The starting design is an antibody Fv that lies against an SRPBCC domain-containing protein from an Acidimicrobiia bacterium, gripping its loops and an adjoining helix. All structures and binding effects described here come from computation and have not been tested by experiment.

Target: MKVVDSPRGVARLVGDVSASPLEVYRYFTDPELLTTWWPEQASVDERADGLYEFAWPGQDVRLVGQFIVTDPGRRLVFTWSFTHEPLPPSTVDIGFEEAGGGTRLTIEHTHGDDPDERQGYVDGWKHFVERLRGVLSDD

Starting Fv: VH: EVQLQQSGPDLVKPGASVKISCKTSGYLFMFYNMHWVKQSHGKSLEWIGGINPYDGETSYNQKFKDKATMTVDKSSSTGYMELRSLTSEDSAVYYCTRNLFMFNRPTPLVYWGQGTLVTVSS VL: DIQMTQTTSSLSASLGDRVTITCSASQGIDNRLNWYQQKPDGTVKLLIYYTSNLLSGVPSRFSGSGSGTDYSLTISNLEPEDIATYYCQQYDNYPLTFGGGTKLEIK

Folding the sequences together gives this model.
């Protein structure tokens, strides 16, 4: 993933992954696929206004949110909040576009006005997308 | 809830070493830097350094570079700081603390341990 | 290193007062300025980060302002639990550096 120009309060990343847009989309929405690369446990109600929860029970961590847009193979928009953290909820907007037999993945993470908060999300998405690439290449 | 639980107080002799532990829970240990801060009695806070638990990368305040060594144990979600060649000037309370934001170097320090009193006496 | 200065080391005020604690940096820090509260028992709590952002659970009577080298913390209606020492701290560059602290007492 590479960082692209973004407004204040937005972390914007672009990168390519080696699976179809619909398959990559399922790695963000199917609990059995999610747990191969991201959370230890996942619960997902994939619909507008549906809720999701990602959990790391061994460390007592939960990431929760609500879907705003669910467009399979094209776009996923959801809110984002770690339940123990003292930060307001943020919003994630993920685009999926076919590119060269794979997917061009775009991630926009909208957050508060602190530039160091943006860098944290940039580094976090780079880390997890590399794990996703590893899982997709093993399939 | 996030917790940083430090080891208990130490009374040590000059020239000795001490190792302070900081056991954590309630957050993803490998995604936030841990920092150590010194406070001598009645004095301000001094940053000792920070460690990235993911890769073990460290940043030290030059003042403490030859005094302190920070390490982590990923499997137990625990950080450590060893102080060596102790003198009376090392008598202080030592805090472990965590970054507010993931994967960053300089950030606000949001969660603090309860502090560990180290007393160096002859 | 960036030096942080709190020229007032101790401050007495009455309950209900508006109190302002100031802090200056030896160079511009691009609003990367935090305020910490240390209670008499040694407990340290982050109140405000990035000059003016309140952490969840921090009472709204606390506020922060400033830019460049000059920053301030304001308590708009002093309460008994506000007895503490207040530290500013910059995070623009390593080493992280703290002000000398301002001890707030109720008269």
């Amino acid at each position: 993933m590479k960082v692209v120009d973004s407004p204040r309060g937005v972390a914007r990343l672009v990168g390519d992954v080696s699976a179809s847009p619909l398959e990559v989309y399922r790695y963000f929405t199917d609990p059995e696929l999610l747990t191969t690369w991201w959370p230890e446990q996942a619960s997902v109600d994939e619909r507008a206004d549906g809720l999701y929860e990602f959990a790391w029970p061994g460390q007592d961590v939960r990431l929760v949110g609500q879907f705003i847009v669910t467009d399979p193979g094209r776009r996923l928009v959801f809110t984002w909040s770690f339940t123990h953290e003292p930060l307001p909820p943020s919003t994630v907007d993920i685009g999926f576009e076919e590119a060269g037999g794979g997917t061009r993945l775009t991630i926009e993470h909208t957050h508060g006005d602190d530039p160091d908060e943006r860098q944290g999300y940039v580094d976090g998405w780079k880390h997890f997308v590399e794990r996703l690439r590893g899982v997709l290449s093993d399939d | 809830e996030v917790q940083l639980q430090q080891s208990g107080p130490d009374l040590v002799k000059p020239g000795a070493s001490v190792k302070i532990s900081c056991k954590t829970s309630g957050y993803l240990f490998m995604f936030y830097n841990m920092h150590w801060v010194k406070q001598s009695h009645g004095k301000s806070l001094e940053w000792i350094g920070g460690i990235n638990p993911y890769d073990g990368e460290t940043s030290y305040n030059q003042k403490f570079k030859d005094k302190a060594t920070m390490t982590v144990d990923k499997s137990s979600s625990t950080g450590y700081m060893e102080l060596r060649s102790l003198t009376s000037e090392d008598s202080a309370v030592y805090y472990c603390t965590r970054n507010l934001f993931m994967f960053n170097r300089p950030t606000p320090l949001v969660y603090w341990g309860q502090g560990t009193l180290v007393t160096v006496s002859s | 290193d960036i030096q942080m200065t709190q020229t007032t080391s101790s401050l007495s005020a009455s309950l209900g007062d508006r109190v302002t604690i100031t802090c200056s940096a030896s160079q511009g820090i691009d609003n990367r300025l935090n305020w910490y509260q240390q209670k008499p028992d040694g407990t340290v709590k982050l109140l405000i980060y990035y000059t003016s952002n309140l952490l969840s659970g921090v009472p709204s009577r606390f506020s922060g302002s400033g830019s460049g080298t000059d920053y301030s913390l304001t308590i708009s209606n002093l309460e008994p639990e506000d007895i503490a020492t207040y530290y500013c701290q910059q995070y623009d560059n390593y080493p992280l550096t703290f002000g000398g602290g301002t001890k707030l007492e109720i008269k």

Heavy and light chain residues carry the prefixes H: and L:, and target residues have none. Numbering is sequential along each chain and follows no antibody scheme.

CDR-H1 reaches the target's strand residues W56, V61 and F82. CDR-H3 runs from the loop bearing E85, P86 and L87 along the helix from D116 to H127. The light chain meets P86, L87 and the acidic stretch from D113 to D116. This design is the first lead.

Round 1 tries L:L55S in CDR-L2, where the leucine rests on P86. The predicted effect is neutral, and the lead stays. Serine only grazes the proline, so this peripheral contact seems to contribute little.

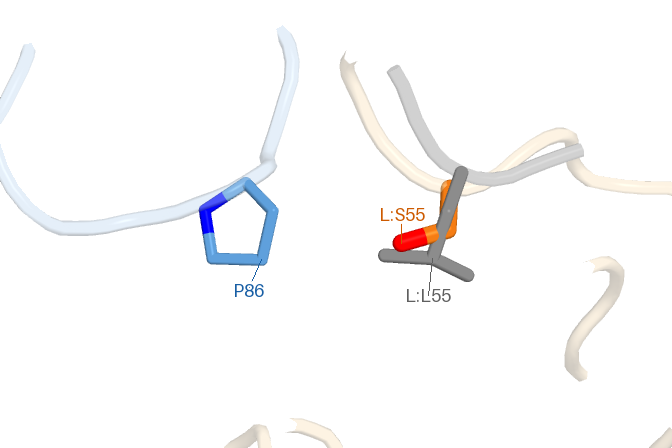
L:L55S beside P86, with the old side chain in gray, the new one in orange and target residues in blue. Here and below, any dashes link polar atoms that lie close in one sampled model; a bond that most other predictions lack is treated as absent in the text.

Round 2 combines H:L100E+L:Y91F. The CDR-H3 leucine packs against P86 and L87, while the CDR-L3 tyrosine hydrogen-bonds to D114. The calculation strongly disfavors the pair. No reliable binding pose emerges. A charge on a nonpolar patch and the loss of a bonding hydroxyl could each be responsible.

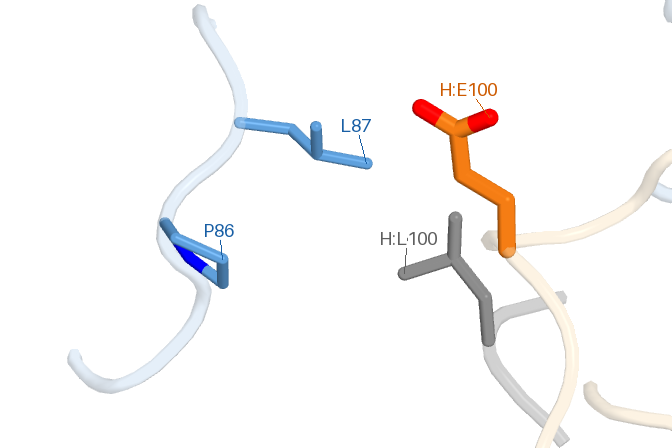
H:L100E with target residues P86 and L87.

Round 3 makes H:N104V+H:T107S in CDR-H3. The asparagine lies against D116 and hydrogen-bonds to its backbone; the threonine has no stable target contact. The modelled interface improves, and this becomes the current lead. Valine packs on Q119, while the serine stays out of contact. Elsewhere, H:V2 and H:Y27 settle against H84, and the salt bridge from H:R98 to E85 is lost. A small nonpolar group may suit the helix surface, though neither mutation is tested alone.

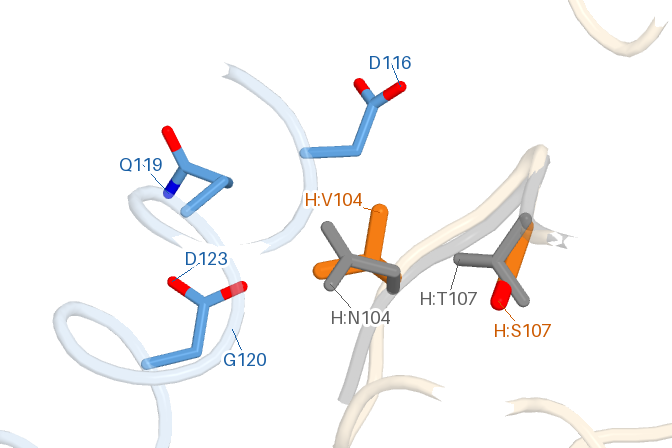
H:N104V+H:T107S near D116, Q119, G120 and D123.

In round 4, H:L100K+H:F103N replaces the leucine on P86 and L87 and a CDR-H3 phenylalanine that began against D123, G124 and H127. The variant badly underperforms in silico and is dropped. It has no dependable pose, plausibly because two hydrophobic contacts turn polar at once.

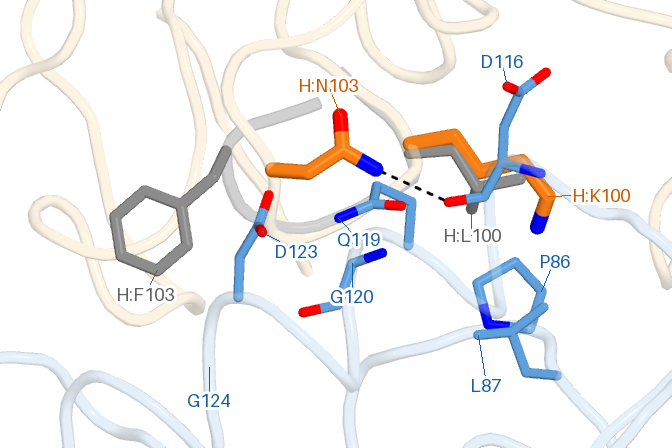
H:L100K+H:F103N with P86, L87 and helix residues including G120, D123 and G124.

Round 5 tests H:F101Y, on a CDR-H3 ring lying against D114, D116 and E117. The predicted effect is positive, and the mutation joins the lead. Tyrosine keeps those contacts, packs on L87 and hydrogen-bonds to D114, although L:Y49 loses its contact with that aspartate. The hydroxyl probably helps by giving the acidic surroundings a donor while the ring stays in place.

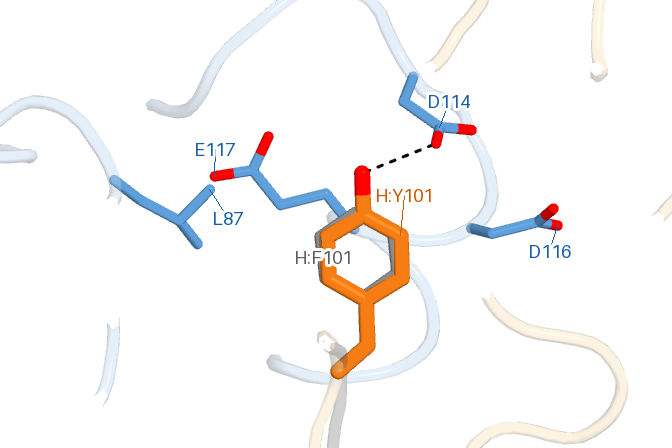
H:F101Y among L87, D114, D116 and E117.

Round 6 brings H:L28W+H:Y111V. In the current lead, the CDR-H1 leucine touches W56, Q59, V61 and H84, and the CDR-H3 tyrosine sits on P86. The modelled interface deteriorates, so neither is kept. Tryptophan reaches F82 and F128, but the backbone hydrogen bonds from H:G26 and H:F29 to Q59 disappear, and valine loses P86. The bulky ring may displace CDR-H1, and a restored salt bridge to E85 does not make up for the losses.

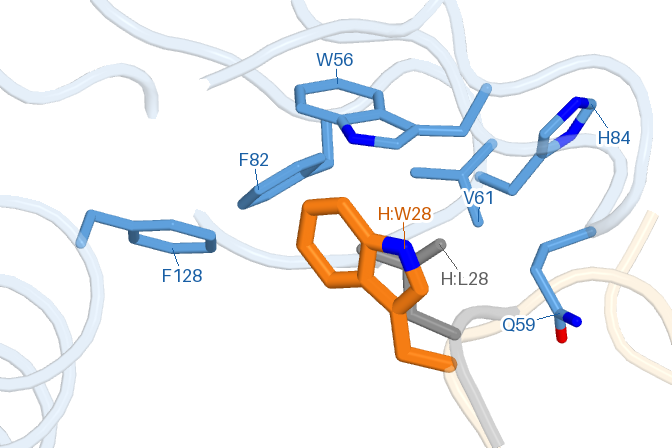
H:L28W with W56, Q59, V61, F82, H84 and F128.

Round 7 alters two tyrosines with H:Y101S+L:Y50F. The first packs around D114 and hydrogen-bonds to it; the second, in CDR-L2, covers D113, D114 and P115. The predicted effect is strongly negative, and the lead stands. No trustworthy pose is found. Removing the heavy chain ring is the more drastic change, but the light chain hydroxyl may matter too.

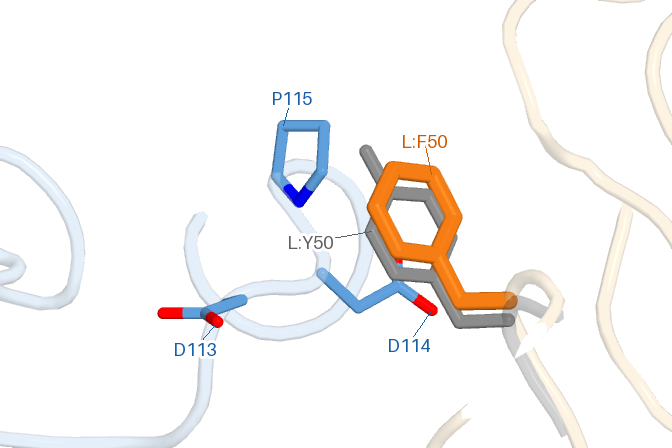
L:Y50F against D113, D114 and P115.

Round 8 introduces H:Y32F+H:P106A. The CDR-H1 tyrosine packs against and hydrogen-bonds to H84 and E85, while the CDR-H3 proline just brushes D116. The calculation favors the pair, which is carried forward. Both new side chains make only marginal contact. However, H:R98 regains its salt bridge to E85, H:M102 packs on F82, and H:Y111 bonds to the backbone of H84, as H:Y27 and H:L28 release that histidine. Removing the hydroxyl may free E85 for arginine, though alanine could also help by relaxing CDR-H3.

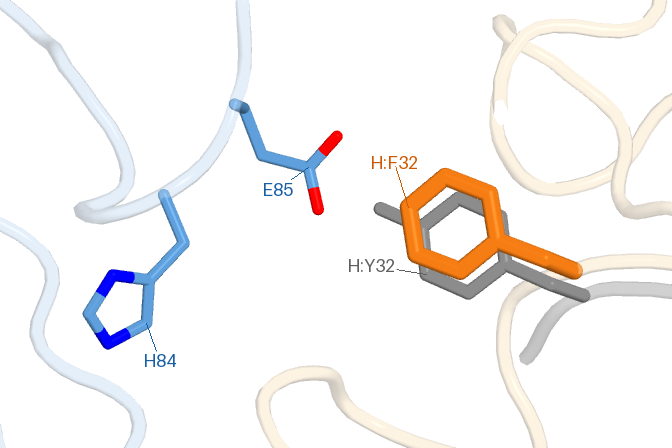
H:Y32F next to H84 and E85.

Round 9 trims two residues without lasting target contacts, using H:M30A+L:N31G in CDR-H1 and CDR-L1. The variant performs about the same in silico and is not adopted. Neither replacement engages the target, which fits a minor role for both positions.

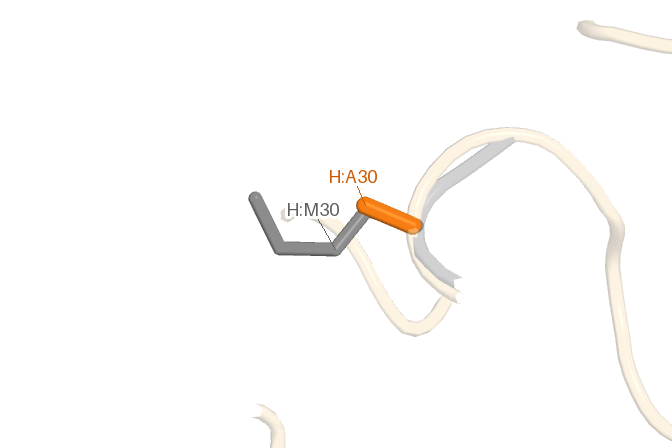
H:M30A, with no target residue close enough to be drawn.

Round 10 adds hydroxyls through H:F32Y+H:F103Y. The first ring skims E85, and the second now lies over G120 and G124. This pair is disfavored by the calculation and set aside. H:Y103 packs on D123 and G124. H:Y32 recovers its hydrogen bonds to H84 and E85, and the H:R98 salt bridge vanishes again. That supports competition for E85, although H:F103Y may share the cost.

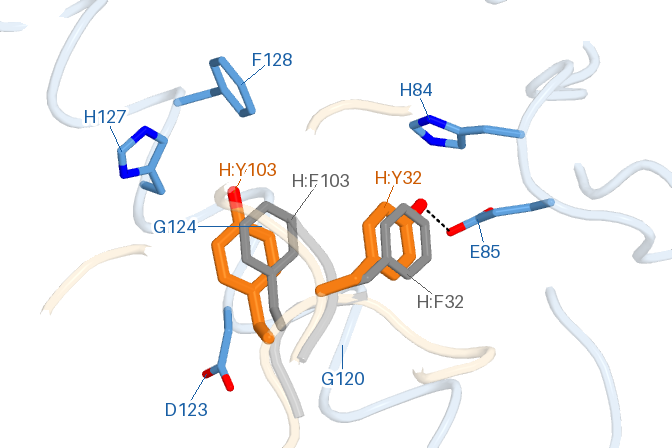
H:F32Y+H:F103Y with H84, E85 and the helix from G120 to F128.

In round 11, H:L28I+H:V104D changes the leucine nestled against W56, V61 and F82 and the valine on Q119. The modelled interface deteriorates sharply, leaving the lead in place. Isoleucine touches Q59 and V61 but misses both aromatic residues, and aspartate lands close to D116. Poorer shape fit and charge repulsion are both likely contributors.

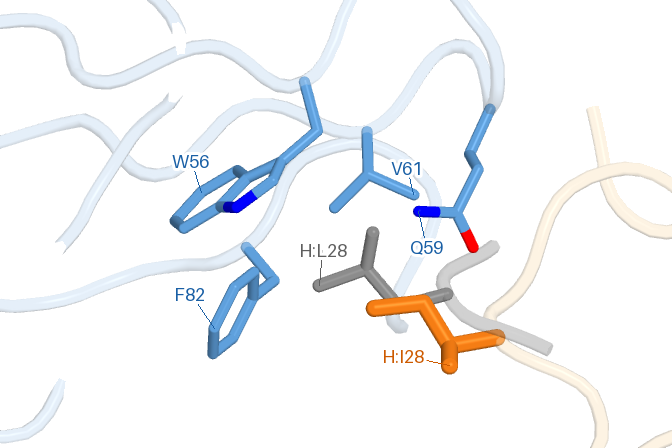
H:L28I with W56, Q59, V61 and F82.

Round 12 tries H:F31A+H:R98F, replacing a CDR-H1 ring on F128 and the arginine paired with E85. The predicted effect is negative, and the pair is discarded. Neither new residue holds a target contact, and H:Y101 slips off L87. New packing on H84 apparently cannot replace the aromatic contact and the salt bridge.

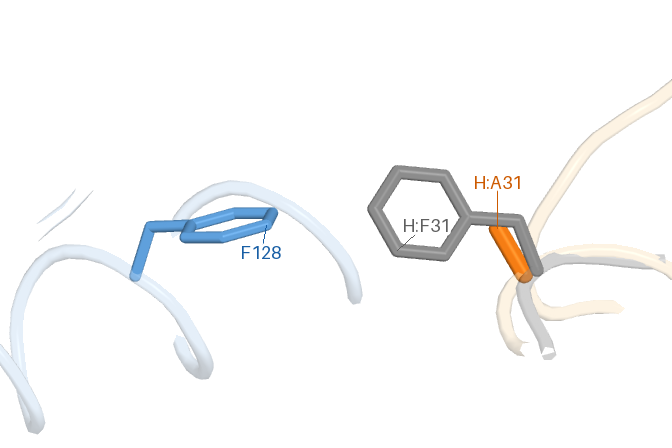
H:F31A beside F128.

Round 13 makes H:L100H+H:Y101W, at the leucine on P86 and L87 and the tyrosine bonded to D114. The variant falls far below the lead in silico and is rejected. Histidine keeps L87 but loses P86, while tryptophan retains all the tyrosine's contacts, including the hydrogen bond. These modest changes do not fully explain so large a drop, though every pair that replaces H:L100 has fared badly.

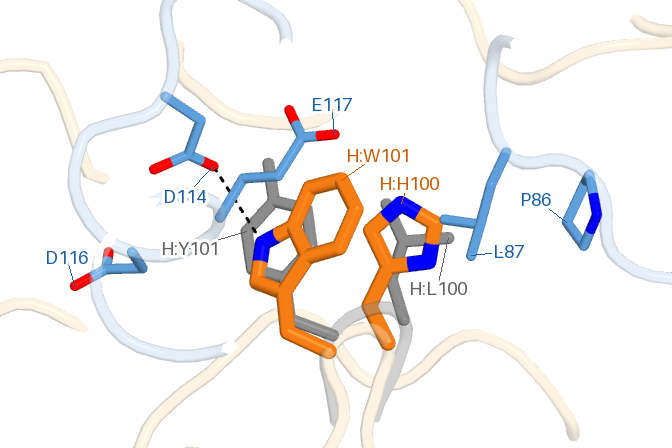
H:L100H+H:Y101W with P86, L87, D114, D116 and E117.

Round 14 tests H:F32N+H:R98F, where the ring lightly touches E85 and the arginine forms a salt bridge with it. The calculation disfavors the combination, so the lead is unchanged. Both positions lose touch with the target, and H:Y101 again leaves L87, although H:F31 and H:F103 gain H127. The missing salt bridge, shared with round 12, is a likely cause.

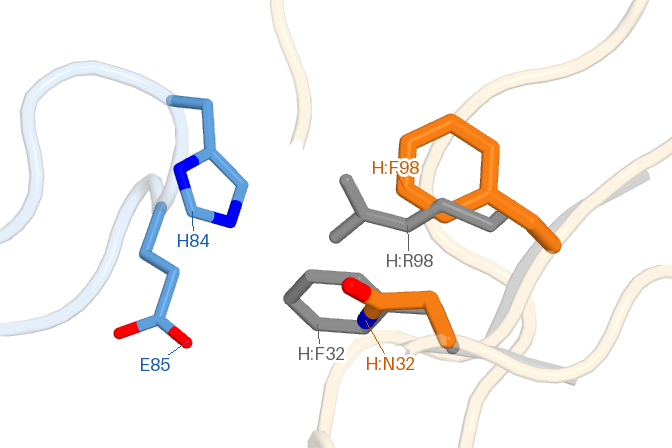
H:F32N+H:R98F near H84 and E85.

Round 15 applies H:Y27E to a CDR-H1 residue at the fringe of Q59, V61 and E85. It underperforms in silico and is not retained. Glutamate makes the same faint contacts, so these offer no explanation. A negative charge near E85, or lost support for the loop, might be the reason.

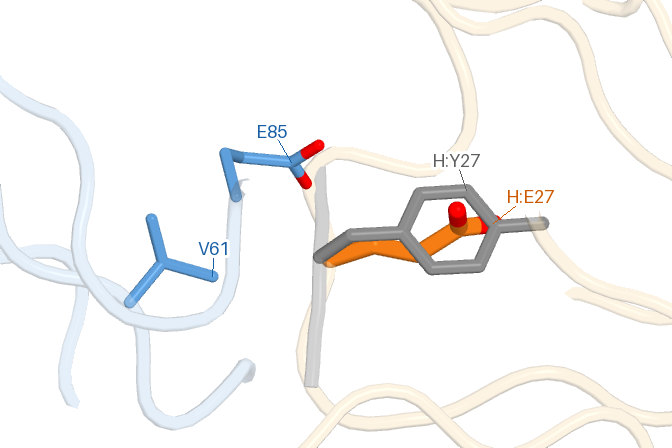
H:Y27E with V61 and E85.

Round 16 pairs H:Y101S+H:F103W, changing the tyrosine among L87, D114, D116 and E117 and the phenylalanine over the helix glycines. The predicted effect is heavily negative, and the lead holds. Serine barely reaches E117, tryptophan spreads over D123, G124 and H127, and H:V104 loses Q119. Together with round 7, this suggests that position 101 needs its ring.

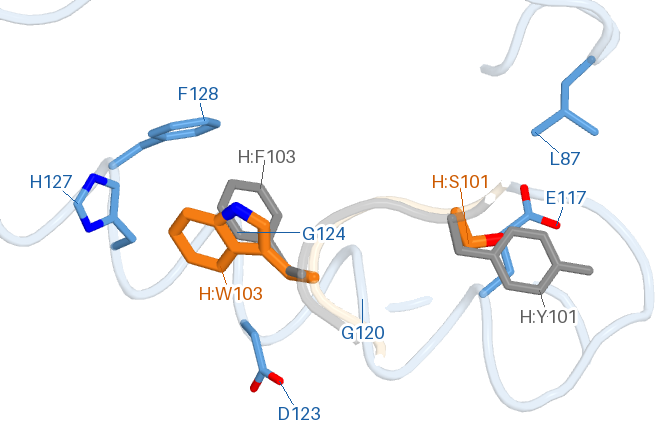
H:Y101S+H:F103W with L87, E117 and helix residues including D123, G124 and H127.

Round 17 places H:N99P in CDR-H3, at an asparagine with no persistent target contact. The modelled interface deteriorates, and the mutation is left out. Proline makes no contact either, so the cost presumably lies in loop shape, since it restricts the backbone and removes an amide hydrogen.

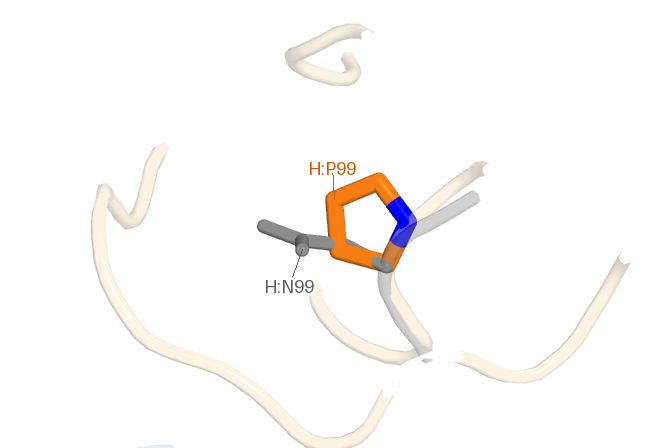
H:N99P, with no target residue near enough to be drawn.

The best design is the lead from round 8, carrying H:Y32F+H:F101Y+H:N104V+H:P106A+H:T107S with an unchanged light chain. It far outperforms the start in silico, and its interface is modelled with confidence.

Final Fv: VH: EVQLQQSGPDLVKPGASVKISCKTSGYLFMFFNMHWVKQSHGKSLEWIGGINPYDGETSYNQKFKDKATMTVDKSSSTGYMELRSLTSEDSAVYYCTRNLYMFVRASPLVYWGQGTLVTVSS VL: DIQMTQTTSSLSASLGDRVTITCSASQGIDNRLNWYQQKPDGTVKLLIYYTSNLLSGVPSRFSGSGSGTDYSLTISNLEPEDIATYYCQQYDNYPLTFGGGTKLEIK

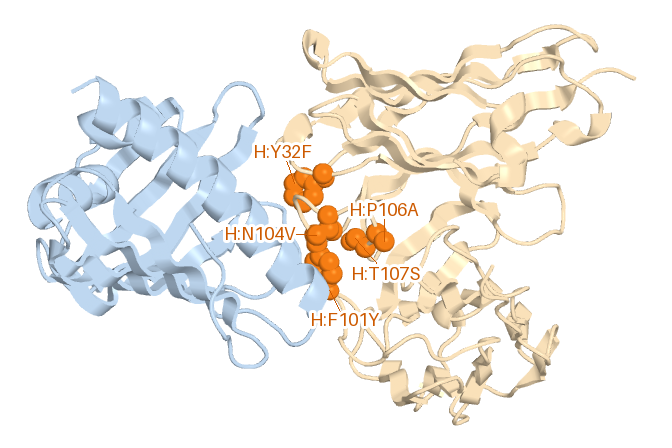
The final complex, with the target in pale blue, the binder in pale orange and side chains that differ from the start as orange spheres.

For this target, the predictions favor hydrophobic side chains of well-matched size: H:L28 against W56, V61 and F82, H:L100 on P86 and L87, H:F31 on F128, H:F103 over G120 and G124, and H:V104 by Q119. Around D114 they favor rings that donate hydrogen bonds, most clearly H:Y101, with L:Y91 alongside. E85 appears best served by H:R98, with phenylalanine at H:32 leaving it free to pair. Most of these preferences come from paired mutations, so individual contributions remain uncertain.

The calculations argue against acidic residues near E85 or D116, polar replacements at H:100, a small side chain at H:101, larger rings at H:28 or H:103, and proline at H:99. Positions H:30, L:31 and L:55 look tolerant of smaller residues, with no predicted gain.